Q: The target is a DUF6265 domain-containing protein from Janthinobacterium.

Target sequence: MTLLANTFLAALLGLAATAAQAADKAQPAPATAPATAPATAPATVDKLAWLAGCWHVDGAEPGSGEQWSTAAGGTILGTSRTVKGGKTTAFEFVQIRITEPGQLAYIVQPSGKPPVVFNLLRQDQPNEFIFANLDNDFPSRIIYRHDSERILHASISGTLKGKLSTIDFPMTRARCDTTSSERSR

Starting minibinder: NDDEERKIVYEILNLMEEAVAAVRQGDGDSVRELLREIFDLLNSSDLPEDVRADLRDLVAQVMRKARERAQ

Modelled complex:
């Protein structure tokens, strides 16, 4: 398998996320009903402390990945970038924070677009977080799973062109301070 | 084990999202079939009882919200 196949997969993530937001039924009036809260949710972001640092999407072009802050002020901040053909083709800004009691949220702003909120749907295990926005067609779920010290498995799923689709982004921890794709030690 | 449990949970979540899509399309036959598959899988699997109960509650909440939005 070539690195080019994985690079195309990373581009699909950025495009698919944008398409899902653009393909909605035109933005409804701001009378969005409150999100359904899970039965039990974390009271702080500290259970996501392992996310901090930098992650490279496996097999993707150098520079494709995510950067995440340590927790401060009740918030974890992150960015994602997709590099294709030597150019940044997509980027996102993300906040993870408590938005109201019982409601942990993944708040993403794709490529300068308005934020989209994904609320914690499930946390079955301490290393896995499932966020959802069931008003979106794609993605409707975002999953972050910490498989080991160096391995993050992110995935997105939802309905794409009338069909349930899942896209996986296995990532390896990387150094944050490089301009080249040096692997993290 | 945790890998088997995770696969079962993801399958249930996948079926649930298909059922939401079927509600939005007005396809009542598909909704009934998908819900039957979800509950068959919940009842036949080796999920911990707290996970099983949480998933039942989740599916109920999600389907209620989907029906409200379809009106």
């Amino acid at each position: 398998m070539t690195l080019l196949a994985n690079t195309f997969l990373a581009a699909l993530l950025g495009l698919a996320a944008t398409a899902a937001q653009a393909a909605d039924k035109a933005q409804p009036a701001p009378a969005t009903a409150p999100a359904t809260a899970p039965a039990t949710a974390p009271a702080t972001v500290d259970k996501l402390a392992w996310l901090a640092g930098c992650w490279h999407v496996d097999g993707a072009e150098p520079g494709s990945g995510e950067q995440w802050s340590t927790a401060a002020g009740g918030t974890i901040l992150g960015t994602s970038r997709t590099v294709k053909g030597g150019k940044t083709t997509a980027f996102e800004f993300v906040q993870i924070r408590i938005t109201e009691p019982g409601q942990l949220a993944y708040i993403v702003q794709p490529s300068g677009k308005p934020p989209v909120v994904f609320n914690l749907l499930r946390q079955d295990q301490p290393n896995e977080f499932i966020f959802a926005n069931l008003d979106n067609d794609f993605p409707s779920r975002i999953i972050y799973r910490h498989d080991s010290e160096r391995i993050l498995h992110a995935s997105i799923s939802g309905t794409l062109k009338g069909k349930l689709s899942t896209i996986d982004f296995p990532m390896t921890r990387a150094r944050c301070d490089t301009t080249s794709s040096e692997r993290s030690r | 084990n945790d890998d088997e449990e995770r696969k079962i949970v993801y399958e249930i979540l996948n079926l649930m999202e298909e059922a939401v899509a079927a509600v939005r399309q007005g396809d009542g036959d598909s909704v009934r079939e998908l819900l039957r598959e979800i509950f068959d899988l919940l009842n036949s699997s080796d999920l911990p009882e707290d996970v099983r109960a949480d998933l039942r509650d989740l599916v109920a909440q999600v389907m209620r919200k989907a029906r409200e939005r379809a009106q």

Every change in binding discussed here, like every structure, comes from prediction rather than measurement.

The binder's L58, in helix 3, rests against the target's L121 and R122. What does L58->A do?

A: It is predicted to be deleterious, and the mutant cannot be placed reliably on the target. Alanine probably leaves a gap where leucine supplies hydrophobic contact.

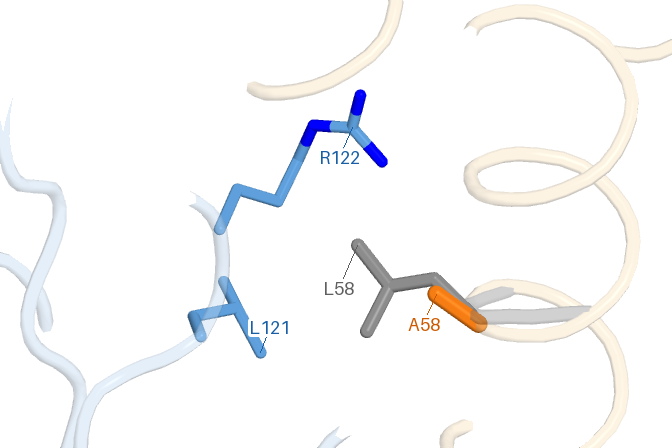
L58->A beside target L121 and R122, with the old side chain gray, the new one orange and target residues blue. Here and below, any dashes link polar atoms that lie close in one sampled model; the text goes by what most predictions agree on, which may be fewer bonds.

Q: Binder R6, in helix 1, lies against target E128 and the like-charged R145, while D54, in helix 3, grazes target R122. What about R6->Y with D54->Y?

A: This mutant ranks worse, with no dependable binding mode. Trading charges for bulky rings may suit these charged patches poorly, but neither substitution can be blamed alone.

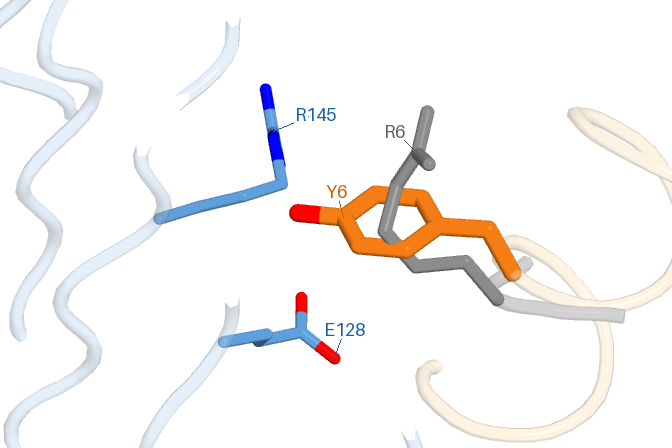
R6->Y with target E128 and R145.

Q: E5, in the binder's helix 1, has no lasting contact with the target. How does E5->R fare?

A: Predicted binding is improved, and this mutant becomes the parent. R5 forms a salt bridge with target D124, so replacing an acid with a base probably suits that loop. The binder also moves, adding contacts from Y10 to target I130 and from L13 to target L121 while giving up some others.

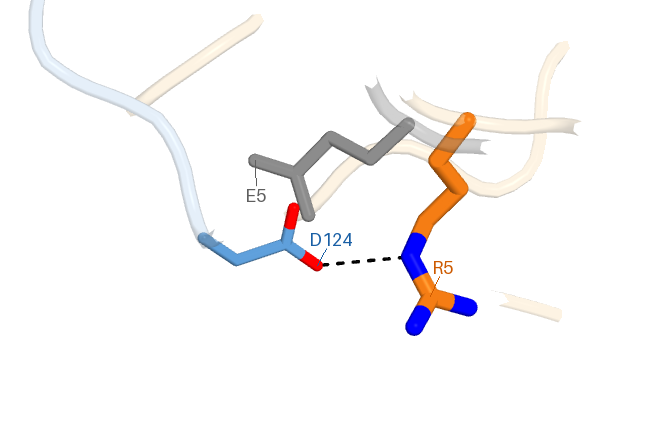
E5->R with target D124.

Q: Binder R6 now touches target Q125 and pairs with E128, still close to R145. What happens with R6->N?

A: The substitution is predicted to be deleterious, leaving the binder's placement uncertain. Short, neutral asparagine cannot make the salt bridge, which seems to matter more than any repulsion from R145.

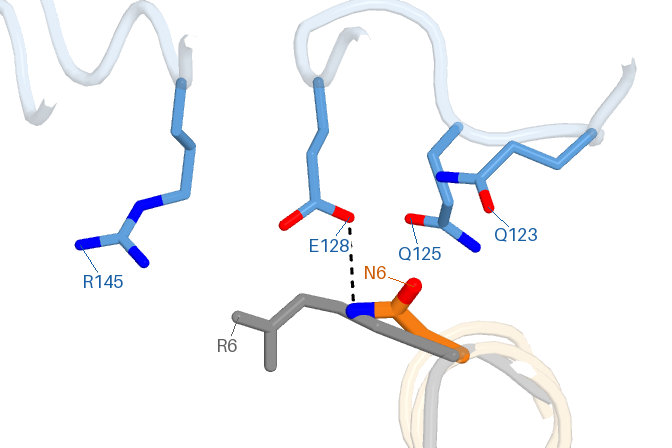
R6->N with target Q123, Q125, E128 and R145.

Q: And R5->K, at the binder's salt bridge to target D124?

A: It ranks worse, although lysine keeps the bridge. The contacts do not explain the difference; arginine's broad guanidinium group may simply hold the carboxylate better.

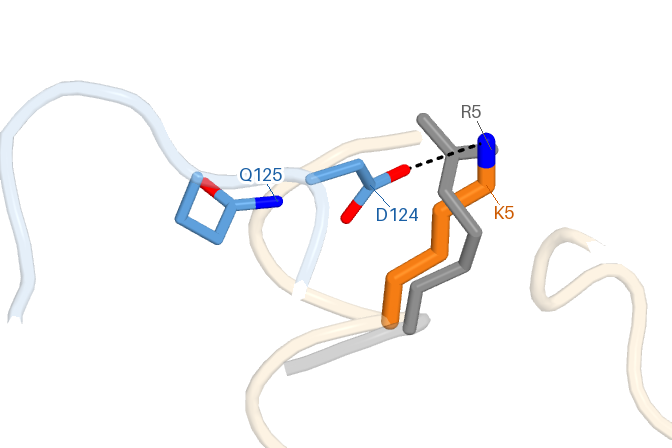
R5->K with target D124 and Q125.

Q: Binder D2, early in helix 1, hydrogen-bonds through its backbone to target Q125 and sits near the acidic D124. What comes of D2->Q?

A: It is predicted to be beneficial and is carried forward. The backbone bond survives, and binder R5 settles against D124. Removing a negative charge beside that aspartate likely relieves repulsion.

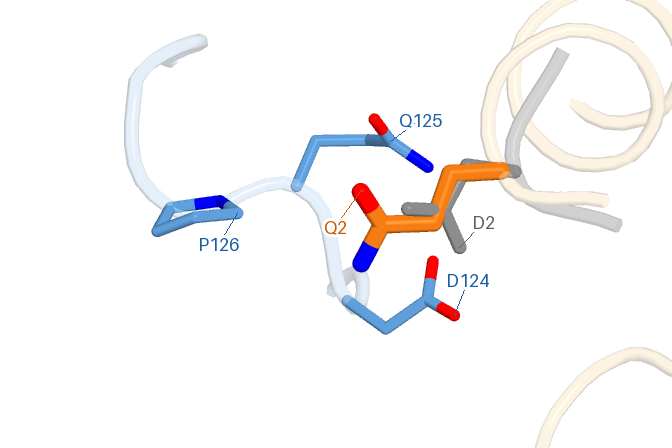
D2->Q with target D124, Q125 and P126.

Q: The binder's Y10, in helix 1, hydrogen-bonds to target E128 and lies across I130 and I143. What about Y10->L?

A: Predicted binding is reduced. The binder shifts, and leucine only brushes target I130, R141 and I143. It has neither the hydroxyl for E128 nor, apparently, the reach to cover these strand residues.

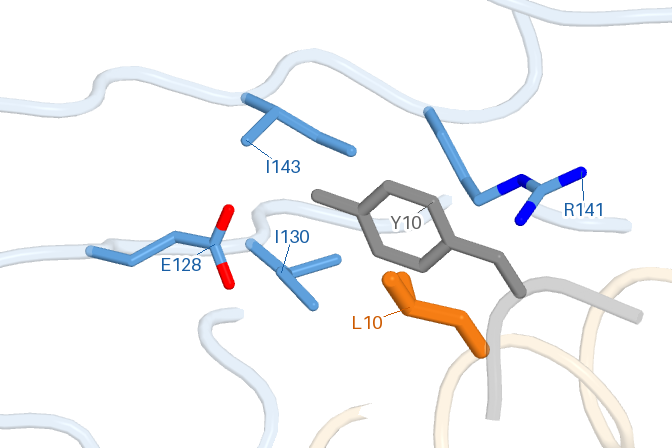
Y10->L with target E128, I130, R141 and I143.

Q: K65, in the binder's helix 3, makes no consistent target contact. What does K65->I do?

A: It ranks far better and becomes the parent. Isoleucine nestles against target L134 and D135, plausibly giving the loop's leucine a hydrophobic partner. The binder repositions too: A21 reaches target T159, and D54 touches target L121 and hydrogen-bonds to the backbone of R122, while binder R6, P48 and D50 lose some packing.

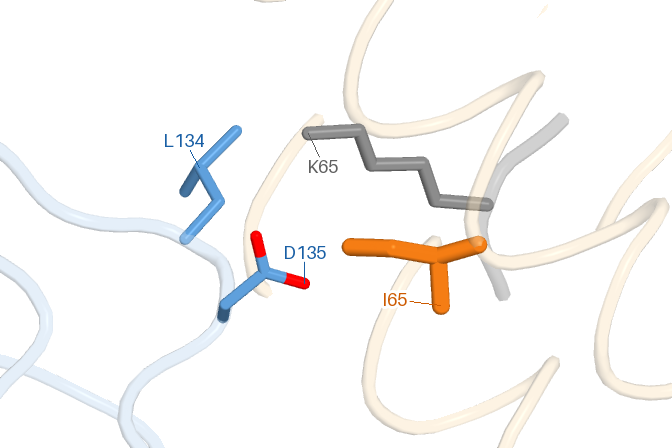
K65->I with target L134 and D135.

Q: Besides those contacts, binder D54 lies against target R122 and forms a salt bridge with it. How does D54->S compare?

A: It is predicted to be neutral, so the parent stays. Serine loses the salt bridge but keeps the packing and backbone hydrogen bond, suggesting that the charge is dispensable.

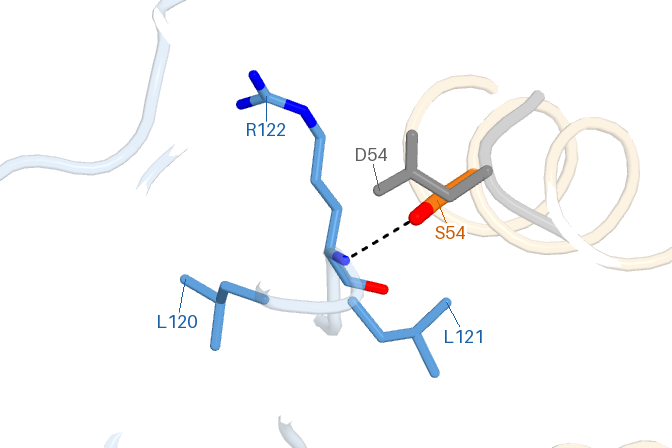
D54->S with target L120, L121 and R122.

Q: Binder R5 still pairs with target D124. What about R5->M?

A: Predicted binding is greatly reduced, and no credible arrangement emerges. Methionine is long but uncharged, so the lost attraction to D124 is the likely cause.

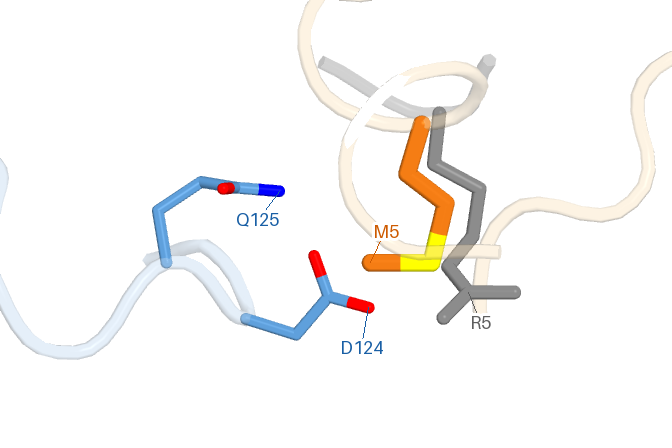
R5->M with target D124 and Q125.

Q: Binder R6 and Y10 both engage target E128, by salt bridge and hydrogen bond respectively. What if R6->F and Y10->F come together?

A: The mutant ranks far worse, and its position on the target is unreliable. Phenylalanine can make neither bond, which probably leaves E128 without its polar partners. Each substitution's share is unknown.

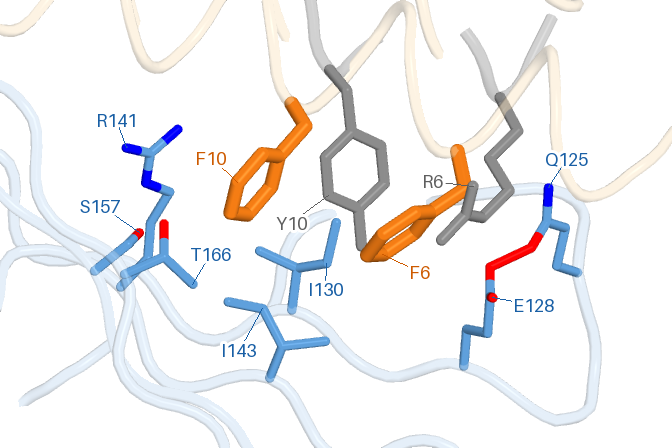
R6->F and Y10->F with target residues including Q125, E128, I130 and I143.

Q: In the binder's helix 1, E18 skims target L164, while R24 pairs with target D137 and hydrogen-bonds to the backbone of L134 and D135. What follows from E18->D with R24->S?

A: The pair is predicted to be strongly deleterious. D18 still skims L164, but S24 holds nothing steadily, and the binder moves, parting A21 from target T159. Losing arginine's grip on the loop is the likelier cause, though it is not tested alone.

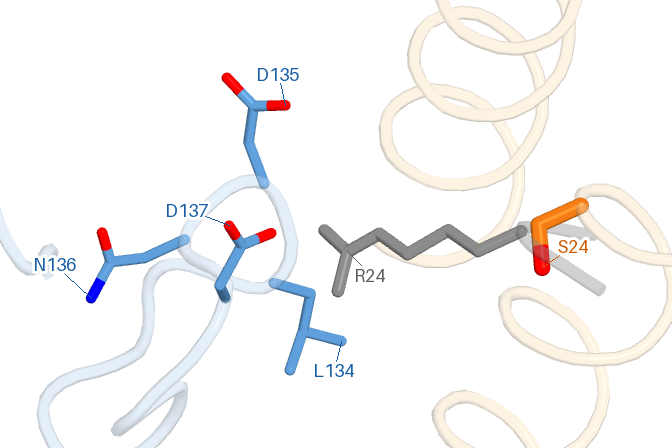
R24->S with target L134, D135, N136 and D137.

Q: Also in helix 1, binder L13 contacts target L121, I130 and R141. Binder E17 pairs with R141, hydrogen-bonds to target S140 and touches L164. What about L13->M with E17->K?

A: Predicted binding is sharply reduced, with no trustworthy model of the complex. Lysine would put a positive charge beside R141, a plausible cause, but methionine may also fit less well.

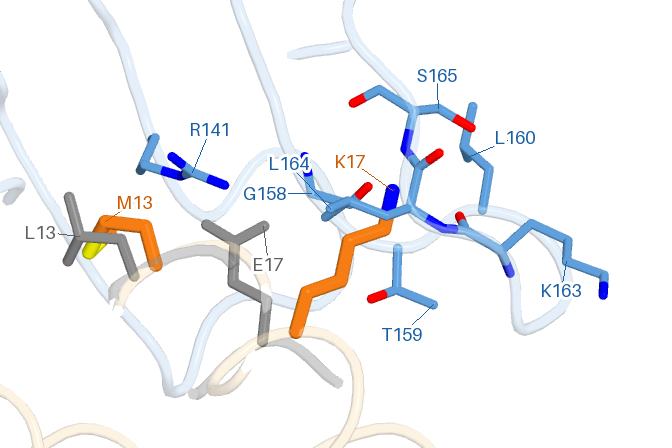
L13->M and E17->K with target residues including R141, T159 and L164.

Q: What does E18->Q do, given that binder residue's faint contact with target L164?

A: Predicted binding is essentially unchanged, and the parent is retained. Glutamine makes no lasting contact, so this position seems peripheral.

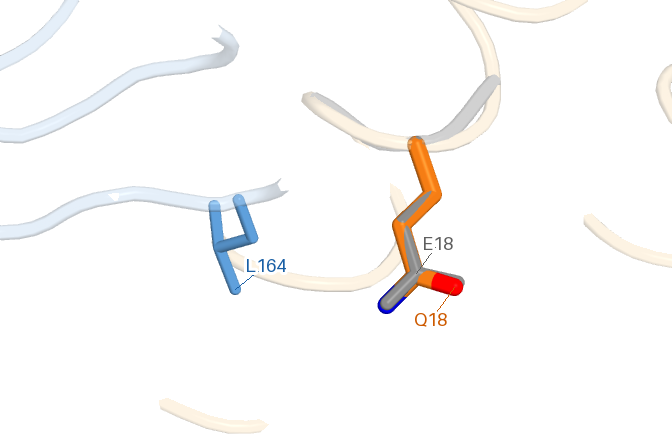
E18->Q with target L164.

Q: In the binder's helix 3, V51 touches target Q123, and A53 has no stable partner. How do V51->T and A53->E fare together?

A: They rank better, giving a new parent. T51 hydrogen-bonds to the backbone of target R122, and E53 forms a salt bridge with its side chain. Binder R6, P48 and D50 also regain their packing. Polar partners seem to suit this arginine, although the credit cannot be divided.

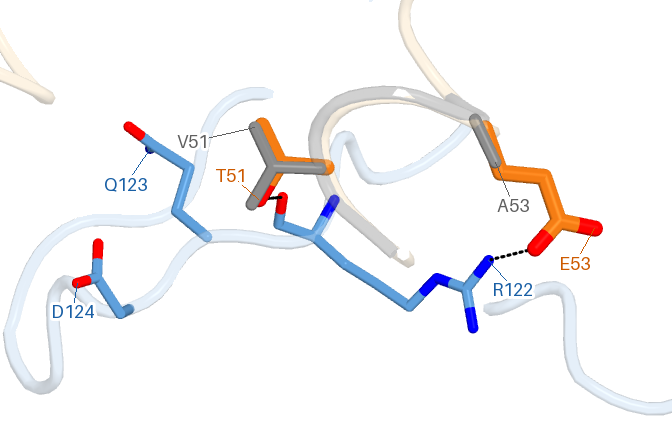
V51->T and A53->E with target R122, Q123 and D124.

Q: Binder D54 retains its salt bridge and hydrogen bond to target R122, and its contact with L121. What does D54->S do in this parent?

A: It is again predicted to be neutral and is not kept. Serine preserves the backbone hydrogen bond and the L121 contact, which appear to be enough.

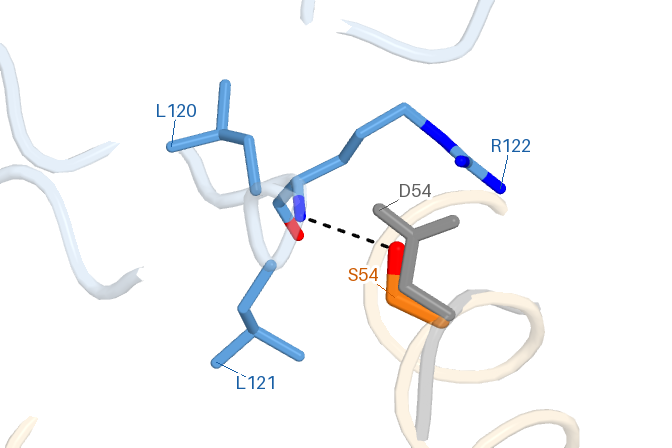
D54->S with target L120, L121 and R122.

Q: Which design is best overall?

A: The one carrying D2->Q, E5->R, V51->T, A53->E and K65->I. It ranks far better than the start in predicted binding, and its interface is modelled with confidence.

Final sequence: NQDERRKIVYEILNLMEEAVAAVRQGDGDSVRELLREIFDLLNSSDLPEDTREDLRDLVAQVMRIARERAQ

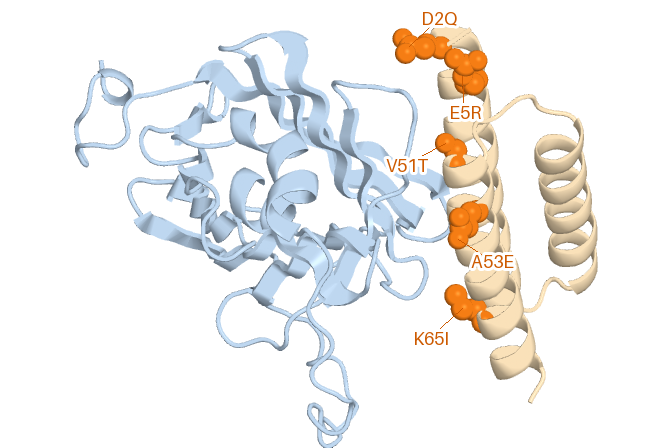
The final complex, with the target pale blue, the binder pale orange and side chains that differ from the start as orange spheres.

Q: What does this target want from a binder?

A: The predictions favor helix 1 side chains that complement the target's charges. Target D124 prefers arginine at binder position 5, even over lysine, and neutral glutamine over aspartate at position 2. Target E128 is served by binder R6 and Y10, whose ring also covers target I130 and I143. Binder L13, E17 facing target R141, and R24 facing target D137 look worth keeping, though each is changed only in a paired mutant.

On helix 3, the predictions favor hydrophobic side chains at 58 and 65, near target L134, and the polar pair T51 and E53 at target R122. Position 54 accepts aspartate or serine, and position 18 glutamate or glutamine. They disfavor acids beside target D124, stripping target E128 of polar partners, shrinking binder L58 and, less certainly, placing a positive charge opposite target R141.